Minibinder variants against a Bacillaceae universal stress protein

The target was a universal stress protein from Bacillaceae.

Target sequence: MSLKYQNILIGIDGSSEAEWALKKAIDVAKRNDATLVITHVIDTLSFAITETYDTAPALDKAKEYALSLLEKYKVQAKENGLSNVVIEVEYGSPKTFMTKKMISKYEIDLVVCGATGMTALERFMLGSVSSYITRHAPCDVLVVRTPEK

Starting binder sequence: SEVERMLKKARKVVKLIRRLIRKYRRALKRAKRSKGGNENARRRQIDLLEFLFENLKIYLDDAKDDVEDLEELRRALRRRRGRGGRGGRRRRNN

Structure prediction before any mutation:
Amino acid sequence: MSLKYQNILIGIDGSSEAEWALKKAIDVAKRNDATLVITHVIDTLSFAITETYDTAPALDKAKEYALSLLEKYKVQAKENGLSNVVIEVEYGSPKTFMTKKMISKYEIDLVVCGATGMTALERFMLGSVSSYITRHAPCDVLVVRTPEK
Amino acid sequence: SEVERMLKKARKVVKLIRRLIRKYRRALKRAKRSKGGNENARRRQIDLLEFLFENLKIYLDDAKDDVEDLEELRRALRRRRGRGGRGGRRRRNN
């Protein structure tokens, strides 16, 4: 049985931690000759909380921006020698998409995510997508720590 | 305790999402009963409300998972403290 990863998922939220994790994900994908799926999940809860008068146009603009951002990362990955790169923008819950929907759609066998500094209690903190992925993903998870200066 | 504070916060998030679900369920019912006006605009409004309503249900499940994880942690911490009985230990009597 091969231990090589075939389909690797990373979620990008625009943070420096996610961008650093992307560099690692590209390197791991190259070493494994894997497909890298770069995704951004537009968090619909924030749109549901605010009044919806302009919600549809705002969702469209968020998608346009996200696609522009992910195209930049796709180019970056290809310039670093990775040939199989897919970008995906979705609306919904980042937690569900990263642990269920994207994994099923692309047969993901590794999720790469960034980290924040952690005691054991902090891995149960609310709101952290990375903490949720670590607890609930049905496949291997690589937690990437941003280097200290 | 720190676990109890985190549980209170997690349960508040569940309550918030439940409130939003009720709000959107009512808005969706009103939109479906409404007649007149631009039917295409009404259809788009219904589609948007259904989309947000379905996403809120997914968020509710995520929030419930967080509560369940914290409850399990609390149970594990309570088992570590031990539960020595004093005198009246009757756990095996049926």

Every structure and binding outcome here is a computed prediction, and nothing was measured.

1. L56→D/D69→E changed two residues in the binder's second helix. L56 packed on target A48, while D69 formed a salt bridge with target R135 and a hydrogen bond with H136. The result was a large predicted loss against the starting design, and the variant could not be placed reliably. A charge in place of a packing leucine may have been costly, though the two changes were not separated.

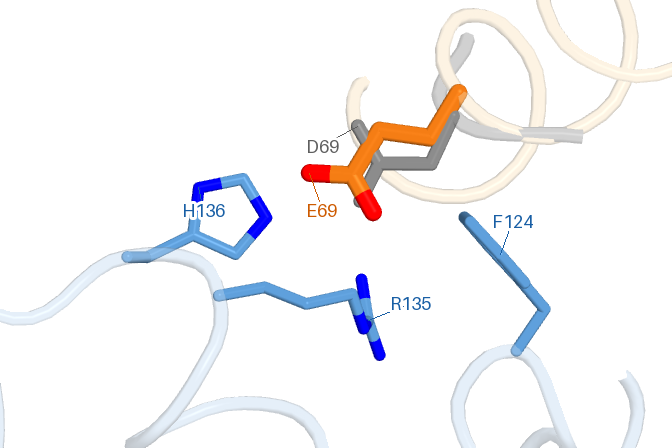
D69→E near target F124, R135 and H136, with the variant laid onto the earlier design's pose (old side chain gray, new one orange, target residues blue). These views use one predicted model apiece and draw its polar contacts as dashes; the description keeps to bonds found in a majority of the models.

2. I58→G/Y59→H replaced an isoleucine resting on target T96 and a tyrosine hydrogen-bonded to target D43 and the backbone of T44, L45 and G92. The variant scored above the start and became the incumbent. G58 only grazed target T96, while H59 kept the L45 and G92 backbone bonds and bonded to T44. Binder I17 also reached target L45. Smaller residues may have let the helix settle against the target's G92–S93 loop.

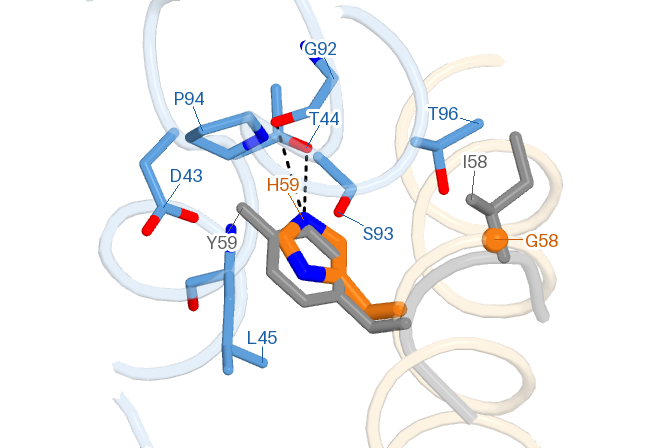
I58→G/Y59→H beside target D43, T44, L45, G92, S93 and T96.

3. L16→P/L48→F/L52→E replaced three leucines. L16 brushed target I49, L48 packed on target T55 and A56, and L52 lightly touched target T44 and T55. The change was computed to be strongly unfavorable, leaving no dependable pose. Proline probably disrupted the first helix, although the added bulk or charge could also have contributed.

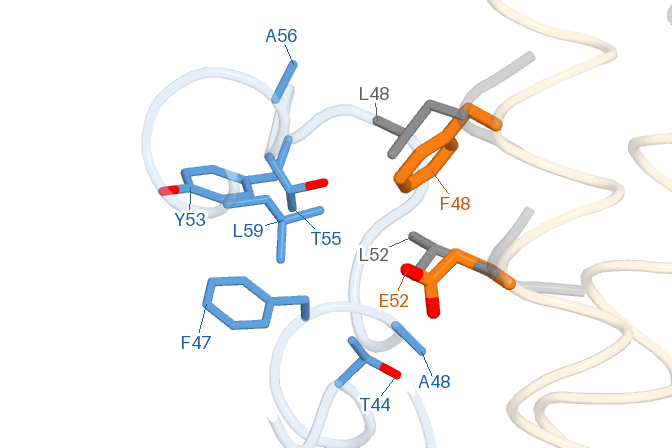
L48→F/L52→E with target T44, F47, A48, T55, A56 and L59.

4. In L52→K/H59→K/L70→W, the old residues were L52 near target T44 and T55, H59 bonded to target T44, L45 and G92, and L70 against target L126. This variant scored far below the incumbent and had no credible binding position. Lysine may have been a poor substitute for histidine's compact polar ring, but any of the three changes could have been responsible.

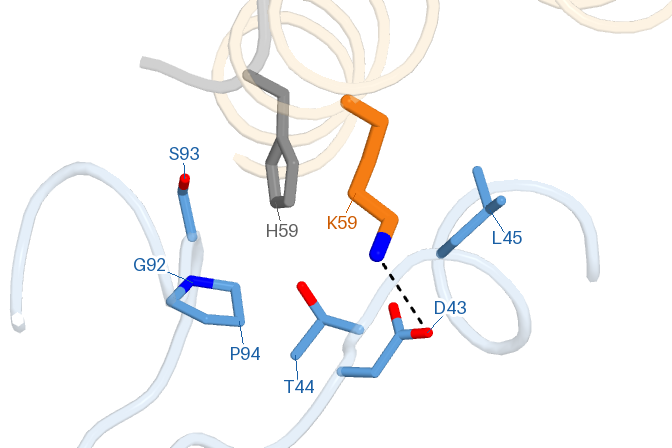
H59→K among target D43, T44, L45, G92 and S93.

5. D61→S/R89→Y involved a second-helix residue and a loop residue, neither in steady contact with the target. The change was predicted to be tolerated, with no advantage, and was not kept. S61 just reached target K100 and Y89 found no lasting partner, as would suit positions outside the main interface.

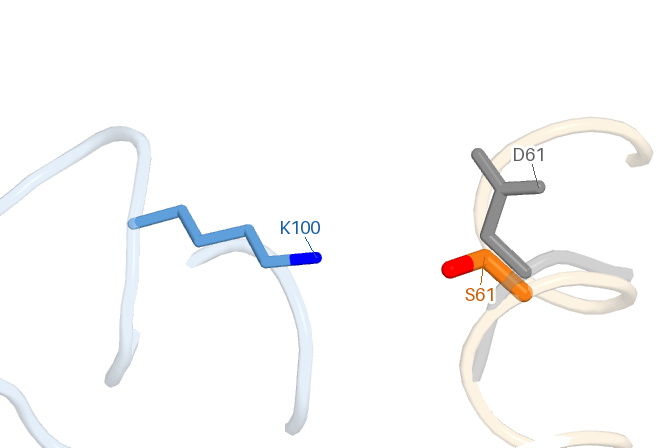
D61→S near target K100.

6. Y24→H/D62→E altered a first-helix tyrosine that packed on target A48 and bonded to its backbone, and an aspartate bonded to target S93, T96 and Y132. The modelled interaction got much weaker. H24 still packed but lost the backbone bond, E62 lost target Y132, and binder H59 lost its bond to target G92. Histidine may have been too short to replace the tyrosine hydroxyl, or glutamate too long for its site.

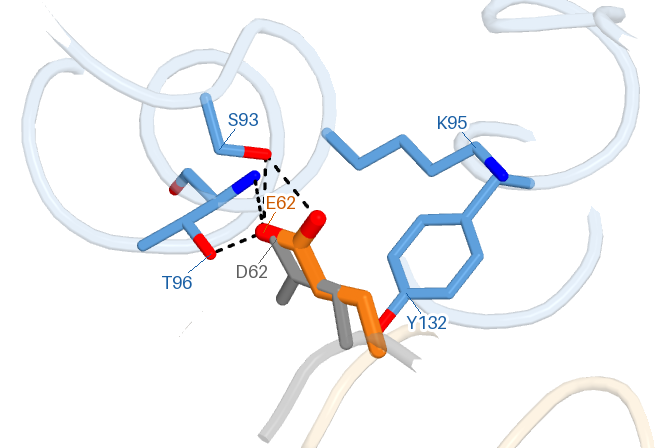
D62→E with target S93, K95, T96 and Y132.

7. M6→F/L20→F/Y24→F put three phenylalanines on the first helix. M6 had packed on target R123, L20 had skimmed target L45, A48 and I49, and Y24 had bonded to the target's A48 backbone. A large predicted loss followed. All three rings found packing: F6 on target L121 and M125, F20 on I49 and E51, and F24 on A48 and Y53. The backbone bond was again missing, suggesting that the tyrosine hydroxyl mattered, though it was never removed alone.

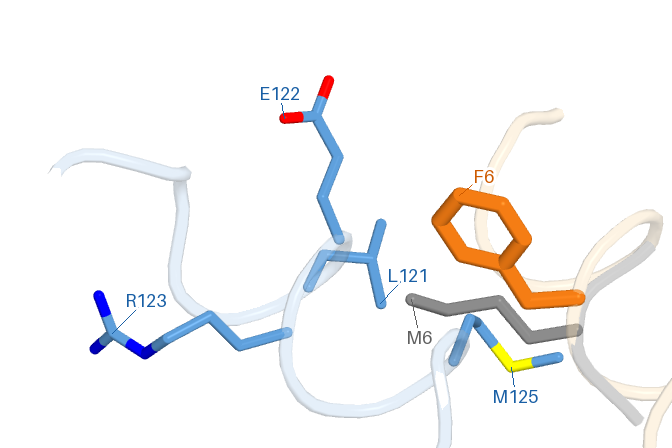
M6→F beside target L121, E122, R123 and M125.

8. L48→R/F51→D placed charges where L48 packed on target T55 and A56, and F51 on target T44, L59 and Y91. The variant scored below the incumbent. R48 held only target A56, and D51 made just a glancing contact with target Y53. Stripping nonpolar cover from this patch was the likely cost.

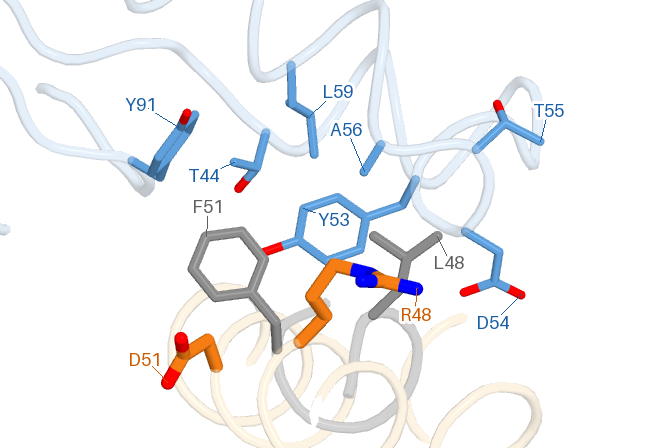
L48→R/F51→D facing target T44, Y53, T55, A56, L59 and Y91.

9. I17→V/L56→I/D69→E made conservative substitutions at residues touching target L45, A48 and the R135/H136 pair, respectively. They were predicted to be severely damaging, and no reliable complex emerged. As in variant 1, positions 56 and 69 changed together, so the need for leucine's shape could not be distinguished from a problem with glutamate.

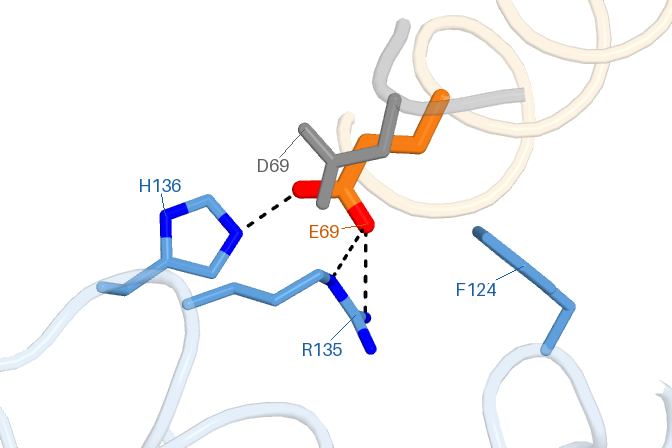
D69→E alongside target F124, R135 and H136.

10. K23→R/H59→S/D62→A changed a lysine paired with target E51, the histidine bonded to target T44, L45 and G92, and the aspartate bonded to target S93, T96 and Y132. The variant scored level with the incumbent, which stayed. R23 lost the salt bridge, S59 made only faint contacts, and A62 packed on target K95 and Y132. A new bond from the binder's G58 backbone to target T96 may have compensated. The lost polar contacts were apparently not essential.

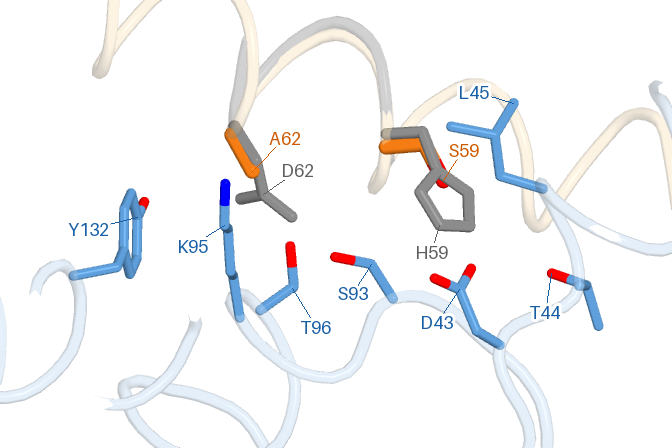
H59→S/D62→A with target D43, T44, L45, S93, K95, T96 and Y132.

11. L28→I/Q45→R/G87→R affected one first-helix and two second-helix residues, none with a steady target contact. It brought a predicted gain and became the incumbent. R45 formed a salt bridge with target E51, while I28 and R87 stayed off the interface. Binder N55 traded its hydrogen bond to target T44 for packing on G92. The new charge pair was a plausible cause, though effects on the binder's own fold could not be excluded.

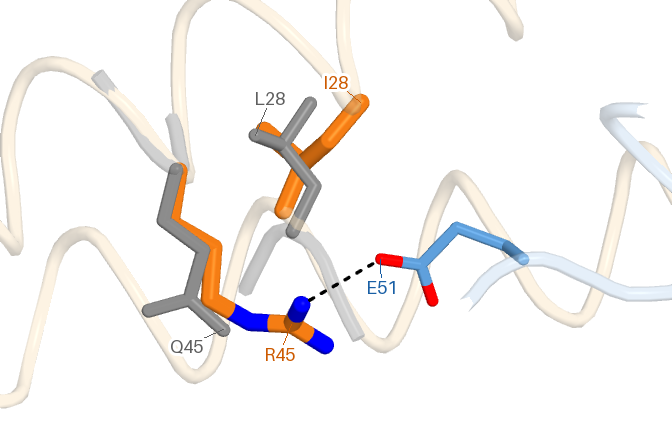
L28→I/Q45→R, with target E51 drawn.

12. D69→R/L73→V reversed the charge paired with target R135 and shortened a leucine that had no steady contact. The modelled interaction was essentially unchanged, and the variant was dropped. R69 lay close to the like charge of target R135, but bonded to S131 and, along with V73, packed on F124. These contacts may have offset the lost salt bridge, so an acid at 69 did not appear obligatory.

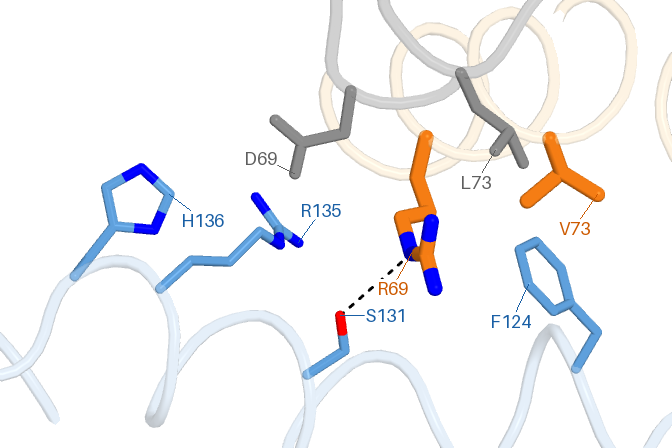
D69→R/L73→V near target F124, S131, R135 and H136.

13. L52→F/N55→D/R75→E replaced a leucine loosely touching the target's T44–T55 stretch, an asparagine packed on target T44 and G92, and an arginine off the interface. The combination was computed to be unfavorable. F52 packed on target F47, A48 and L59, and D55 bonded to target T44. However, the binder lost R45's salt bridge, L48's packing on target T55 and H59's bond to target G92. The larger ring may have displaced its neighbors.

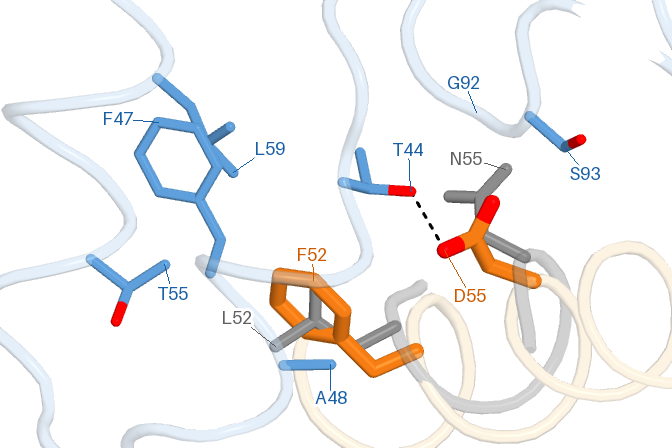
L52→F/N55→D with target T44, F47, A48, T55, L59 and G92.

14. L16→P/L52→M revisited two leucines in light contact, L16 with target I49 and L52 with the target's T44–T55 stretch. The variant fell far below the incumbent. M52 packed on target T44, F47 and A48, but P16 had no steady contact, and both Y24's backbone bond and R45's salt bridge disappeared. As in variant 3, a proline-distorted first helix was a likely explanation.

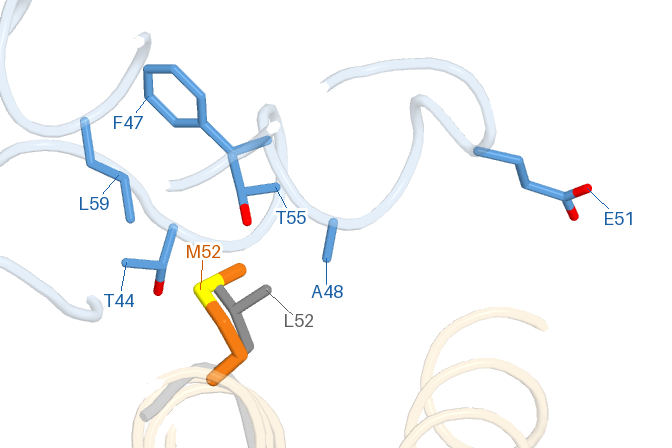
L52→M against target T44, F47, A48, E51 and T55.

15. M6→L/D62→A replaced a methionine lying on target L121 and M125, and the aspartate bonded to target S93, T96 and Y132. The modelled interaction got stronger, making this the incumbent. L6 packed on target L121, E122 and L126, while A62 gave up the hydrogen bonds but still packed on target K95 and Y132. Leucine may have fitted better, or alanine may have spared the cost of burying a charge. Neither was tested alone.

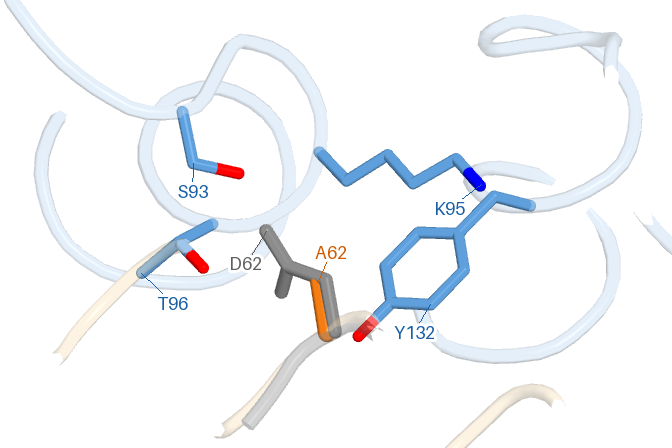
D62→A beside target S93, K95, T96 and Y132.

16. F51→R/L70→P changed residues packed on target Y91 and on target M125 and L126, respectively. This was a large predicted loss. R51 still lay on target Y91, but P70 lost its contacts, and binder R5 and L6 came away from target E122. Proline may have bent the second helix, and a charge at 51 had also accompanied the loss in variant 8.

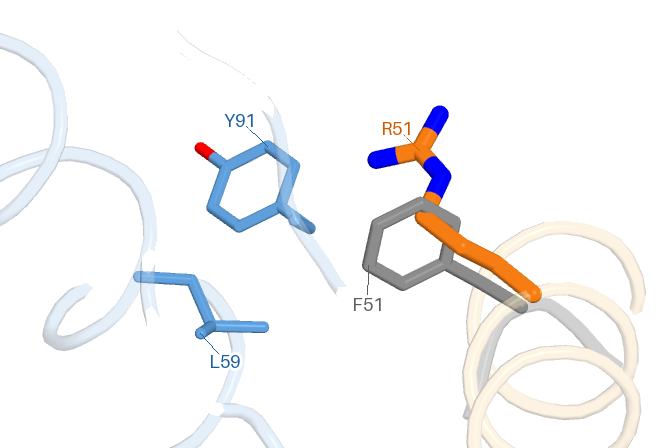
F51→R near target L59 and Y91.

17. D66→E/L70→D lengthened the acid paired with target K95 and R135, and put a charge in place of the leucine on target M125 and L126. It was predicted to be tolerated but did not displace the incumbent. E66 kept both salt bridges, while D70 had no steady contact and binder R5 and L6 again left target E122. Those contacts therefore seemed dispensable, and their loss was unlikely to explain variant 16.

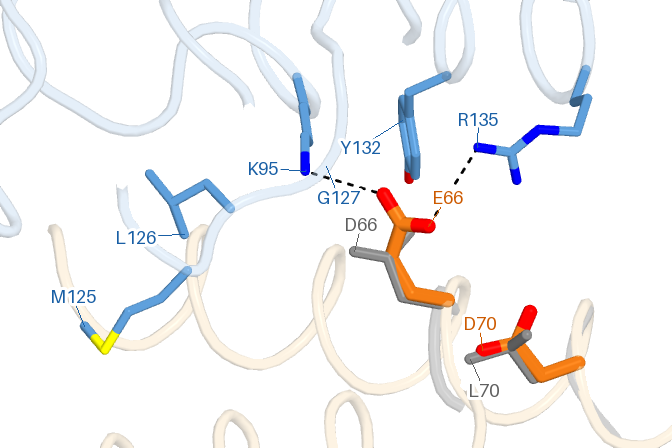
D66→E/L70→D with target K95, M125, L126 and R135.

18. L6→F/K9→T altered the leucine on target L121, E122 and L126 and a lysine paired with target E122. The change was computed to be neutral and was not adopted. F6 added target M125, and T9 packed on target L126, perhaps balancing the lost salt bridge. This also made phenylalanine at 6 a less likely cause of the loss in variant 7.

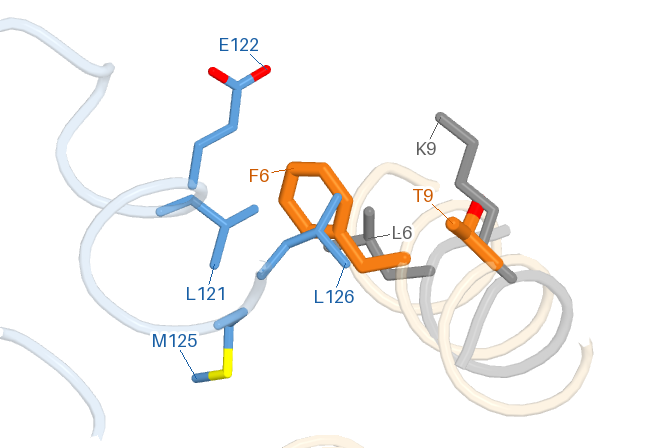
L6→F/K9→T facing target L121, E122, M125 and L126.

The best design was variant 15, carrying M6→L/L28→I/Q45→R/I58→G/Y59→H/D62→A/G87→R. It scored far above the start, with a confidently predicted interface.

Final binder sequence: SEVERLLKKARKVVKLIRRLIRKYRRAIKRAKRSKGGNENARRRRIDLLEFLFENLKGHLDAAKDDVEDLEELRRALRRRRGRGGRRGRRRRNN

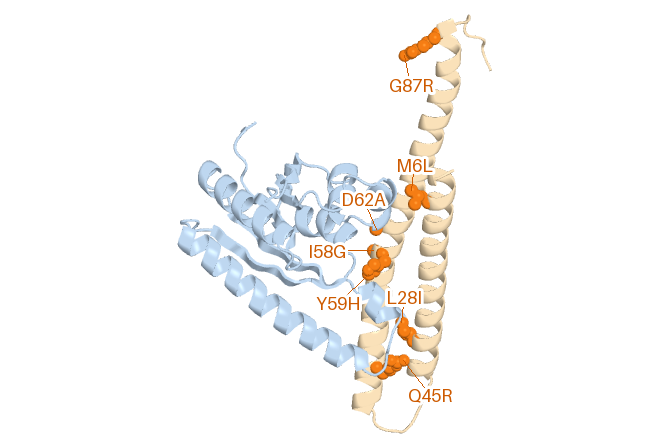
The whole final complex, with the target pale blue, the binder pale orange and side chains that differ from the start as orange spheres.

The predictions favored nonpolar cover for the target's T44–T55 stretch and Y91, supplied by binder L48, F51, L52 and L56, with Y24 bonding to the target's A48 backbone. Against target G92–T96 they favored compact residues: glycine at 58, histidine at 59 and alanine at 62. Target K95 and R135 were met by an acid at 66, either aspartate or glutamate, and target L121 and L126 by leucine or phenylalanine at 6. Arginine at 45 came with a predicted gain, although its bridge to target E51 was not among the final design's contacts. Positions 9, 61, 69 and 70 each accepted at least one substitution.

The predictions argued against proline within either helix, removal of the Y24 hydroxyl, charges at 48, 51, 52 or 56, and changing L56 together with D69→E. Every variant combined several changes, so these preferences remained inferences about individual positions.